# Mutating an antibody Fv against COX assembly mitochondrial protein

The target is COX assembly mitochondrial protein from Chlamydomonadales.

Target sequence: MGWWPWGTSSASKEATAKQTAKLERKCRHCRTGLAGCRKANVDDPGACKNLEIRLVACFAEGLCKPDADEHRRCYSSLYKTGLYKGVGHCGEYEERMKACLRKQKLYPFP

Starting heavy (HC) and light (LC) chains, each numbered sequentially: VH: EVQLVESGGGLVQPGGSLRLSCAASGFNIRHYNMSWVRQAPGKGLEWVSVINDVDYTEYADSVKGRFTISRHNSKNTLYLQMNSLRAEDTAVYYCARYEAGFSVWGQGTTVTVSS VL: DIVMTQSPSFLSASVGDRVTITCRASQGIDTFLAWYQQKPGKAPKLLIYAASLLQSGVPSRFSGSGSGTEFTLTISSLQPEDFATYYCQQRYPGTPITFGQGTKLEIK

Structure prediction before any mutation:
């Protein structure tokens, strides 16, 4: 017997769908920027990495806040303060955000 | 599809020089942190050097001043110039791509430094 | 440099056992920790990144945990193909990358 708790599960799914729709509107400019970058760079995988991460972070702020907070802390330290020596990056926190969004079937982006 | 292939290993005398190459396919190395990692016979892994997407480099203390990491964008190839080689530099040298760990590795090329 | 110390250095276990390997960092490294499996004659294979995230294609019997200075790799039910040497690796920003000395896992 499949479990489908009507009412509570439906209301929770509706709230999640509304949150996702709101994020799509909020993050539209990042999505448009990524699409334009990919169109201009079809032969250069990785050229759009930074724009992809901006879109990932935009969605993660709403759906994966703990991971997004850690990424923002790392990013702020790396780029605003200049305290990182040369090869610093936040790849581990980027991958955490991607993993969380993948679980919600929003990543990878089309 | 994503692949790294090392070459240039061989037998060399102490004090000699050798240049290793790592040909990448399926991605452009200019957008990634690329590293050399070595493993002496019967020993563990030792990071050697890294070059990032804006050409900053770092080296392990054991090779600093003797080894130089570089890349050639149009050839999609990473290099390790090894000078003043010592017996303790004898190892299998791996080329690897770093994102949140070393996710892509070559099969390695062997460098033997012996009299 | 940040010294990574694995324990045990050598482990013998039977198929089906739960195996735990510990990695300790000489200073806090947050979650900048990866685990690798290496079989003889082969390049290392990434298992776990960011301390706890499973790499694509790695069986779910592998898991990682920890933050700060103490980390564990767990194999929930050991399989014959898990015979290998395991390495932890830190990438704390601003310091050279270092690996643990390795843990050789043998199947009884």
């Amino acid at each position: 017997m499949g479990w489908w708790p009507w009412g509570t599960s439906s209301a929770s799914k509706e709230a999640t769908a509304k949150q996702t729709a709101k994020l799509e509107r909020k993050c539209r400019h990042c999505r448009t920027g990524l699409a334009g970058c990919r169109k201009a760079n079809v032969d250069d995988p990785g050229a759009c990495k930074n724009l992809e991460i901006r879109l990932v972070a935009c969605f993660a702020e709403g759906l994966c806040k703990p991971d997004a907070d850690e990424h923002r802390r790392c990013y702020s330290s790396l780029y605003k303060t200049g305290l990182y020596k040369g090869v610093g990056h936040c790849g581990e926190y980027e991958e955490r955000m991607k993993a969380c969004l993948r679980k919600q079937k929003l990543y990878p982006f089309p | 599809e994503v692949q790294l292939v090392e070459s240039g290993g061989g037998l060399v005398q102490p004090g000699g020089s050798l240049r290793l190459s790592c040909a990448a396919s399926g991605f452009n190395i200019r957008h990634y942190n690329m590293s050399w990692v070595r493993q002496a016979p019967g020993k563990g892994l030792e990071w050697v050097s890294v070059i990032n997407d804006v050409d900053y480099t770092e080296y392990a203390d054991s090779v600093k001043g003797r080894f130089t990491i570089s890349r050639h964008n149009s050839k999609n190839t990473l290099y390790l110039q090894m000078n003043s080689l010592r017996a303790e530099d004898t190892a299998v040298y791996y080329c690897a791509r770093y994102e949140a760990g070393f996710s892509v590795w070559g099969q390695g090329t062997t460098v033997t430094v012996s009299s | 440099d940040i010294v990574m110390t694995q324990s045990p250095s050598f482990l013998s276990a039977s198929v089906g056992d739960r195996v735990t390997i510990t990695c300790r960092a000489s200073q806090g490294i947050d979650t900048f920790l990866a685990w690798y499996q290496q079989k003889p004659g082969k390049a290392p294979k990434l298992l776990i990144y960011a301390a706890s995230l499973l790499q694509s294609g790695v069986p779910s019997r592998f898991s990682g945990s920890g933050s700060g200075t103490e980390f564990t790799l767990t194999i929930s039910s050991l399989q014959p193909e898990d015979f290998a040497t395991y390495y932890c690796q830190q990438r704390y920003p601003g310091t050279p990358i270092t690996f643990g000395q390795g843990t050789k896992l043998e199947i009884k």

Every structure and binding effect here is a computer prediction rather than a measurement.

## HC H31L

HC His31 hydrogen-bonds to target Asp44, packs against Asp44, Gly46 and Ala47, and makes a backbone hydrogen bond with Lys49. Owing to H31L, the predicted complex weakens sharply, and no reliable pose emerges. Leucine's side chain cannot hydrogen-bond, so it probably fails to anchor Asp44. We keep histidine.

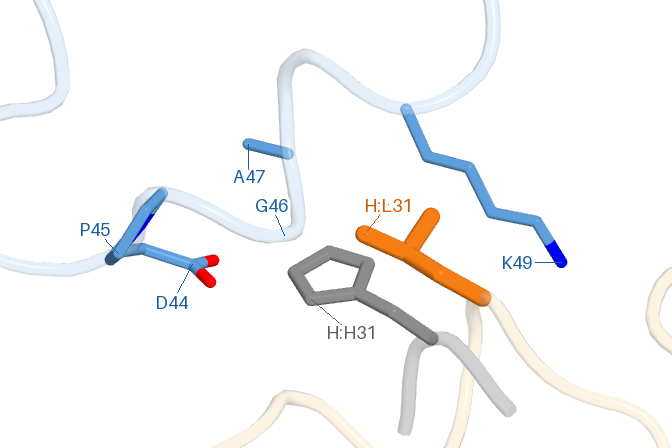
HC H31L beside target Asp44, Gly46, Ala47 and Lys49, with the old side chain gray, the new one orange and target residues blue. Each close-up shows one of several predicted models, with close polar atoms joined by dashes; only those that persist from model to model count as bonds in the text.

## LC A50Y

LC Ala50 rests against target Glu92, and its backbone hydrogen-bonds to Arg96. At a first look, A50Y seems to hurt predicted binding badly. The binder has no convincing placement, perhaps because a ring cannot fit so near the target helix. Alanine stays.

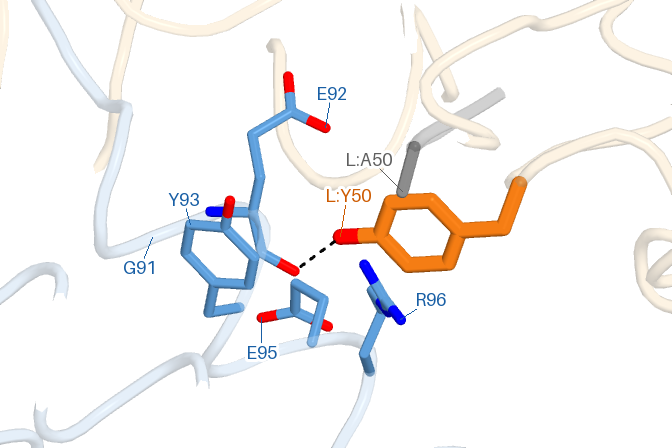
LC A50Y with target Glu92, Glu95 and Arg96.

## HC Y98L

HC Tyr98 packs against target His89 and hydrogen-bonds to Glu92. The Y98L variant is predicted to bind the target far worse, and its pose is uncertain. Leucine offers neither a flat ring nor a hydroxyl, and both losses may matter. We keep tyrosine.

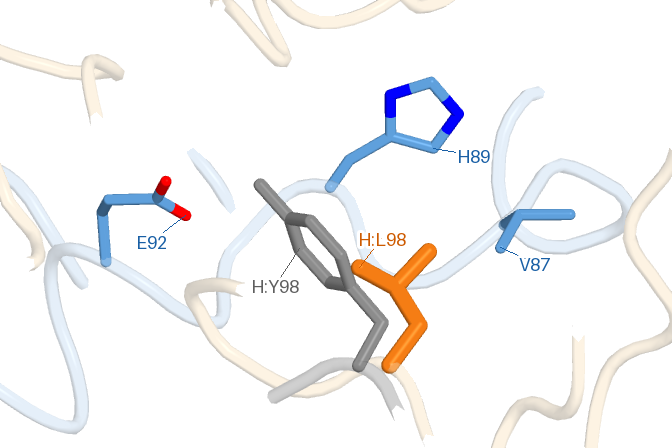
HC Y98L with target Val87, His89 and Glu92.

## LC L53M

LC Leu53 lies against target Glu95, Arg96 and Ala99. In the L53M variant, the binder's modelled hold is probably weaker. Methionine only grazes Arg96 and Ala99, while HC His31 loses its packing on Asp44 and HC Asn52 its hydrogen bond to the Gly86 backbone. A flexible chain may fill this patch less snugly than branched leucine, which stays.

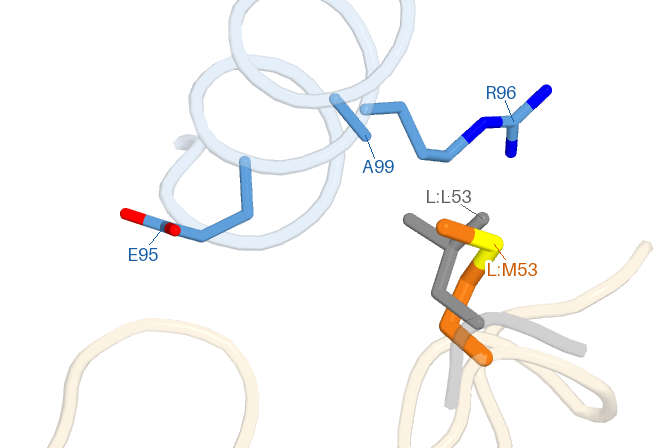
LC L53M with target Glu95, Arg96 and Ala99.

## HC E99S/LC A50Y

HC Glu99 only brushes target His89 and Gly91, while LC Ala50 contacts Glu92 and Arg96. Carrying E99S/A50Y, the binder is expected to be much weaker than the working design, and it finds no dependable pose. A50Y alone does the same, so we learn little about serine. Neither mutation is kept.

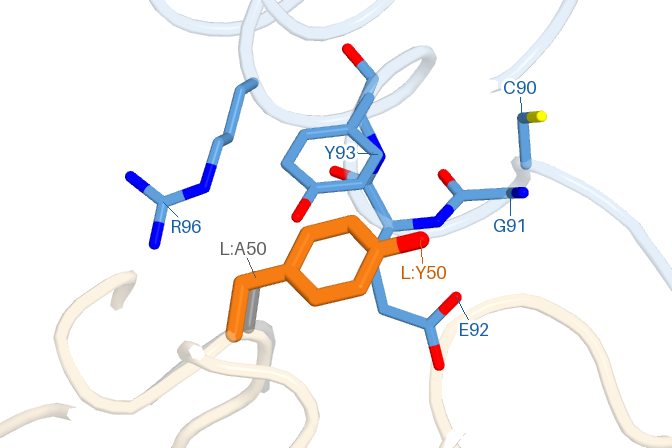
LC A50Y, overlaid on the earlier pose, with target Glu92, Tyr93 and Arg96.

## LC Y49Q/R91Y

LC Tyr49, a framework residue, packs against target Glu95. LC Arg91 forms a salt bridge with Glu92, and both packs against and hydrogen-bonds to His89. Owing to Y49Q/R91Y, the computed complex weakens greatly and has no trustworthy pose. Losing either the ring or the positive charge could be responsible, and both mutations are dropped.

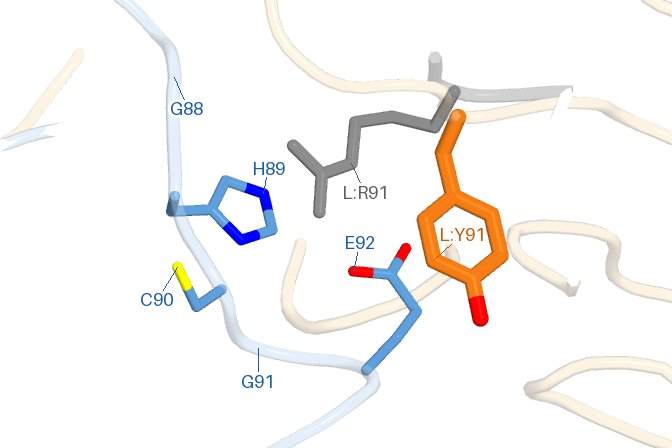
LC R91Y, overlaid on the earlier pose, with target Gly88, His89 and Glu92.

## HC E99P/LC D30E

HC Glu99 sits at the fringe of target His89 and Gly91, and LC Asp30 hydrogen-bonds to Tyr93. On a first pass, E99P/D30E seems very damaging to predicted binding. No clear pose results. Proline may distort the HC loop, or the longer glutamate may misplace its hydrogen bond, but we cannot separate the two. The working design is unchanged.

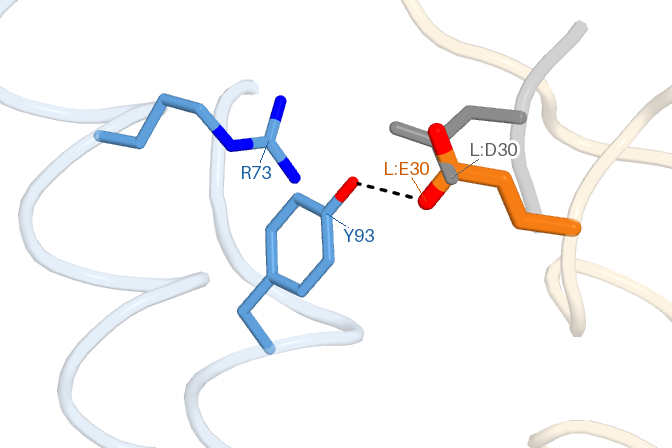
LC D30E with target Arg73 and Tyr93.

## LC F32T/P93R

LC Phe32 packs against target Glu92 and Tyr93, while LC Pro93 makes no lasting contact. The F32T/P93R variant is predicted to bind the target better and becomes the working design.

LC Thr32 preserves the packing with a smaller side chain. LC Arg93 reaches target Cys74 and Ser77 and hydrogen-bonds to Ser77 and Tyr93. LC Asp30 gains packing on Tyr93, and LC Ser52 replaces LC Thr31 as a hydrogen-bond partner of Arg96. Arginine's reach plausibly extends the interface, and threonine may make room, but the credit belongs to the pair.

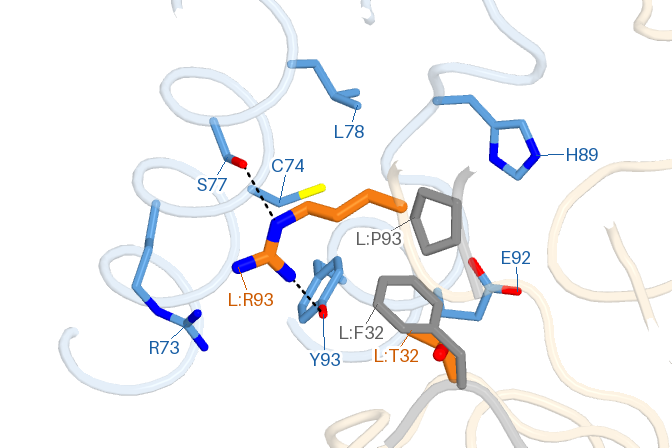
LC F32T/P93R with target Cys74, Ser77, Glu92 and Tyr93.

## LC A50K

LC Ala50 now packs against target Glu92 and Arg96, still with its backbone hydrogen bond. In the A50K variant, the predicted hold is far weaker, and the pose is unresolved. Lysine might have paired with Glu92, but like tyrosine it is probably too large, and it brings positive charge near Arg96. Alanine stays.

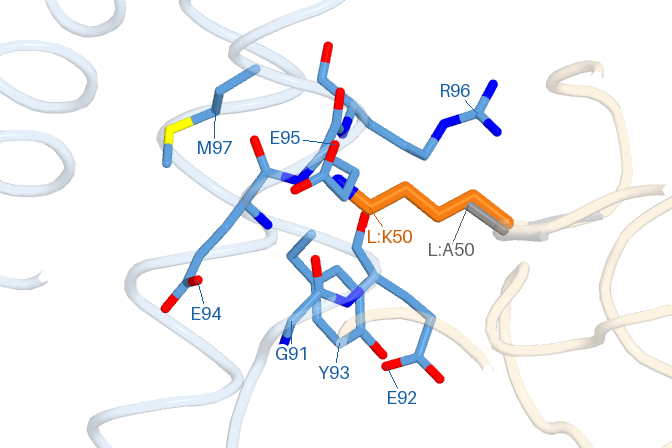
LC A50K, overlaid on the earlier pose, with target Glu92, Glu95 and Arg96.

## HC Y98F

In the working design, HC Tyr98 hydrogen-bonds to target Glu92. Carrying Y98F, the binder is predicted to be weaker. Phenylalanine loses that bond and packs against Gly88. Contacts shift elsewhere: HC His31, HC Glu58 and LC Thr31 gain hydrogen bonds, while LC Ala50 and Ser52 lose theirs to Arg96. Together with Y98L, this suggests that the hydroxyl matters and the ring alone is only a partial substitute. Tyrosine stays.

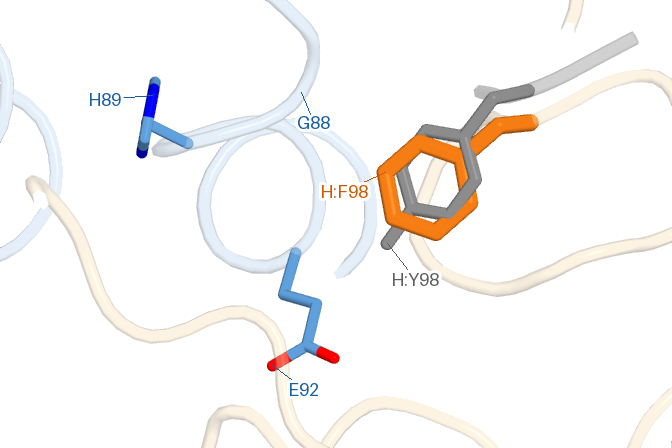
HC Y98F with target Gly88, His89 and Glu92.

## LC R91M

LC Arg91 now packs against target Val87, without its original salt bridge. Owing to R91M, the modelled complex weakens markedly. Methionine touches Val87 and Gly88, but LC Arg93 loses its packing on Cys74 and Ser77, and LC Asp30 its packing on Tyr93. Arginine may organize the neighbouring loops, although the local contacts do not explain so large a drop. We keep it.

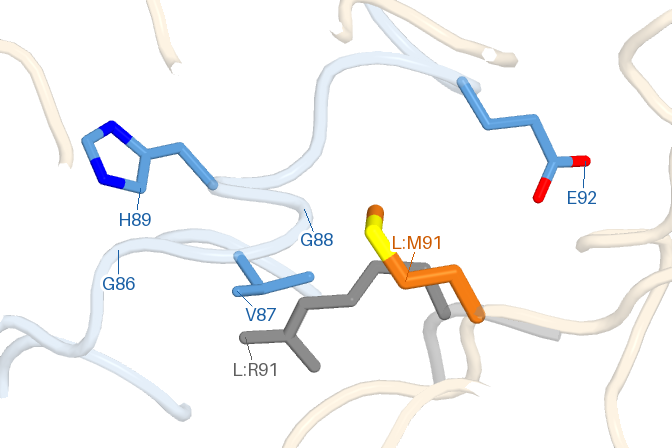
LC R91M with target Val87, Gly88, His89 and Glu92.

## HC Y56N

HC Tyr56 lies against target Lys85 and Gly86. At first glance, Y56N seems neutral for predicted binding. Asparagine only skims Leu83, Tyr84 and Lys85, while LC Arg93 gains packing on Arg73. The ring apparently contributes little at this edge. With no clear gain, the working design keeps tyrosine.

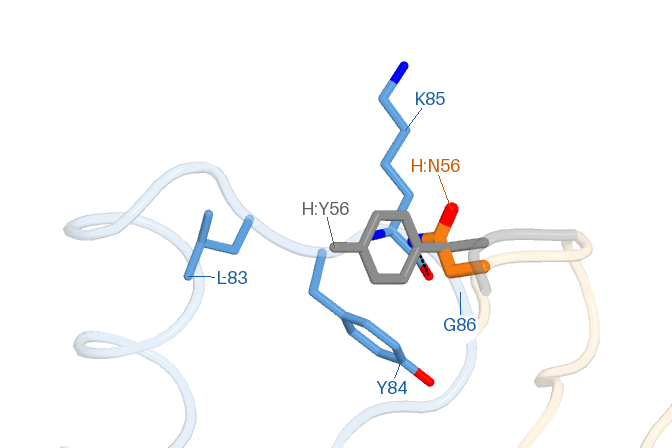
HC Y56N with target Leu83, Tyr84, Lys85 and Gly86.

## LC S52D

LC Ser52 hydrogen-bonds to target Arg96. The S52D variant is computed to bind the target better, and we carry it forward. Aspartate turns the contact into a salt bridge, and this pairing of opposite charges likely explains the gain. Elsewhere, HC Asp53 gains a hydrogen bond to the Val87 backbone, and LC Arg93 loses its packing on Ser77.

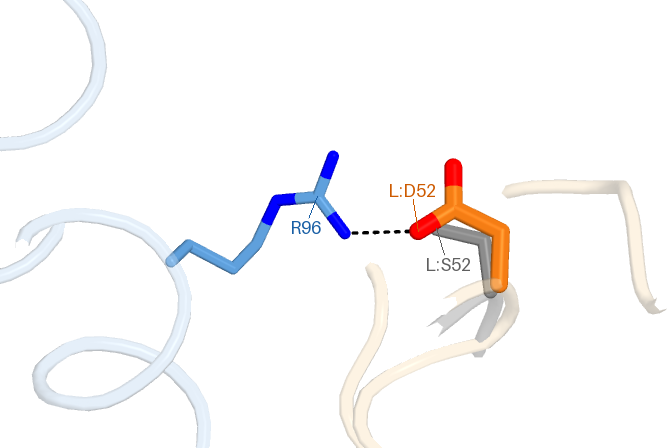
LC S52D with target Arg96.

## LC A50V/G94S

LC Ala50 contacts target Glu92 and Arg96, while LC Gly94 hardly reaches Leu78. In the A50V/G94S variant, the binder's expected hold is weaker. Valine packs against Glu92 and Arg96 but lacks the backbone hydrogen bond, and serine just grazes His89. LC Thr31 loses its packing on Arg96, and LC Arg93 its hydrogen bond to Tyr93. Crowding by valine would fit the other results at LC position 50, but serine could also disturb its loop. Neither is kept.

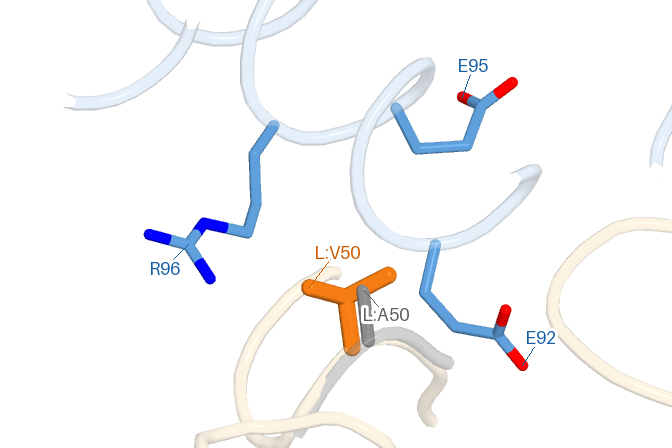
LC A50V with target Glu92, Glu95 and Arg96.

## LC L53R

LC Leu53 now rests against target Glu95 and Ala99. Carrying L53R, the binder is predicted to be far weaker than the working design, with no credible pose. As with methionine, a longer chain may fit poorly, and target Arg96 and Lys103 could repel the added charge. Leucine stays.

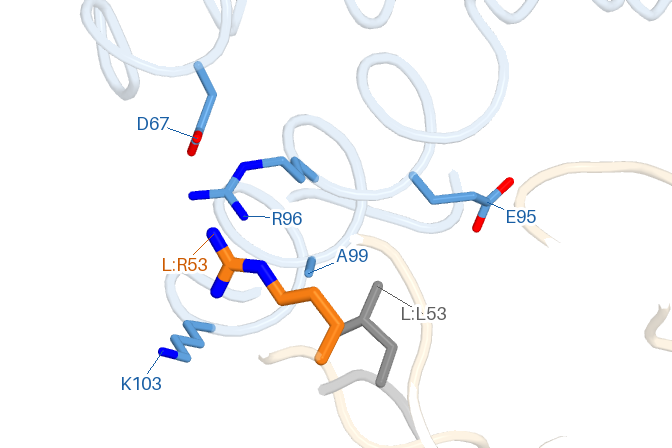
LC L53R with target Glu95, Arg96, Ala99 and Lys103.

## The resulting design

The best design carries LC F32T/S52D/P93R. It is predicted to bind far better than the starting antibody, with a confidently modelled interface.

Final sequences: VH: EVQLVESGGGLVQPGGSLRLSCAASGFNIRHYNMSWVRQAPGKGLEWVSVINDVDYTEYADSVKGRFTISRHNSKNTLYLQMNSLRAEDTAVYYCARYEAGFSVWGQGTTVTVSS VL: DIVMTQSPSFLSASVGDRVTITCRASQGIDTTLAWYQQKPGKAPKLLIYAADLLQSGVPSRFSGSGSGTEFTLTISSLQPEDFATYYCQQRYRGTPITFGQGTKLEIK

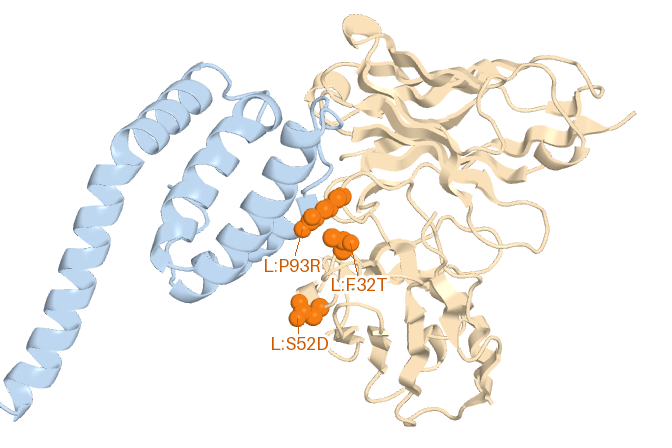
The whole final complex, with the target pale blue, the binder pale orange and the mutated side chains as orange spheres.

## What this target wants

The predictions favor close, chemically matched contacts along the target helix from Glu92 to Ala99. Glu92 suits the hydroxyl of HC Tyr98, Arg96 suits an acid at LC position 52, and Glu95 and Ala99 suit a branched hydrophobic residue at LC position 53. LC position 50 does best with little alanine.

Elsewhere, the models favor HC His31 against target Asp44, and arginine at LC position 91, though its role is unclear. LC Thr32 and Arg93, taken together, extend the interface from target Tyr93 to Cys74. HC position 56 appears more forgiving. Like charges remain close between LC Asp30 and target Glu70, and between LC Arg93 and target Arg73; relieving them is untested.

The predictions argue against bulk at LC position 50, long or positive side chains at LC positions 50 and 53, and purely hydrophobic replacements for HC His31, HC Tyr98 or LC Arg91.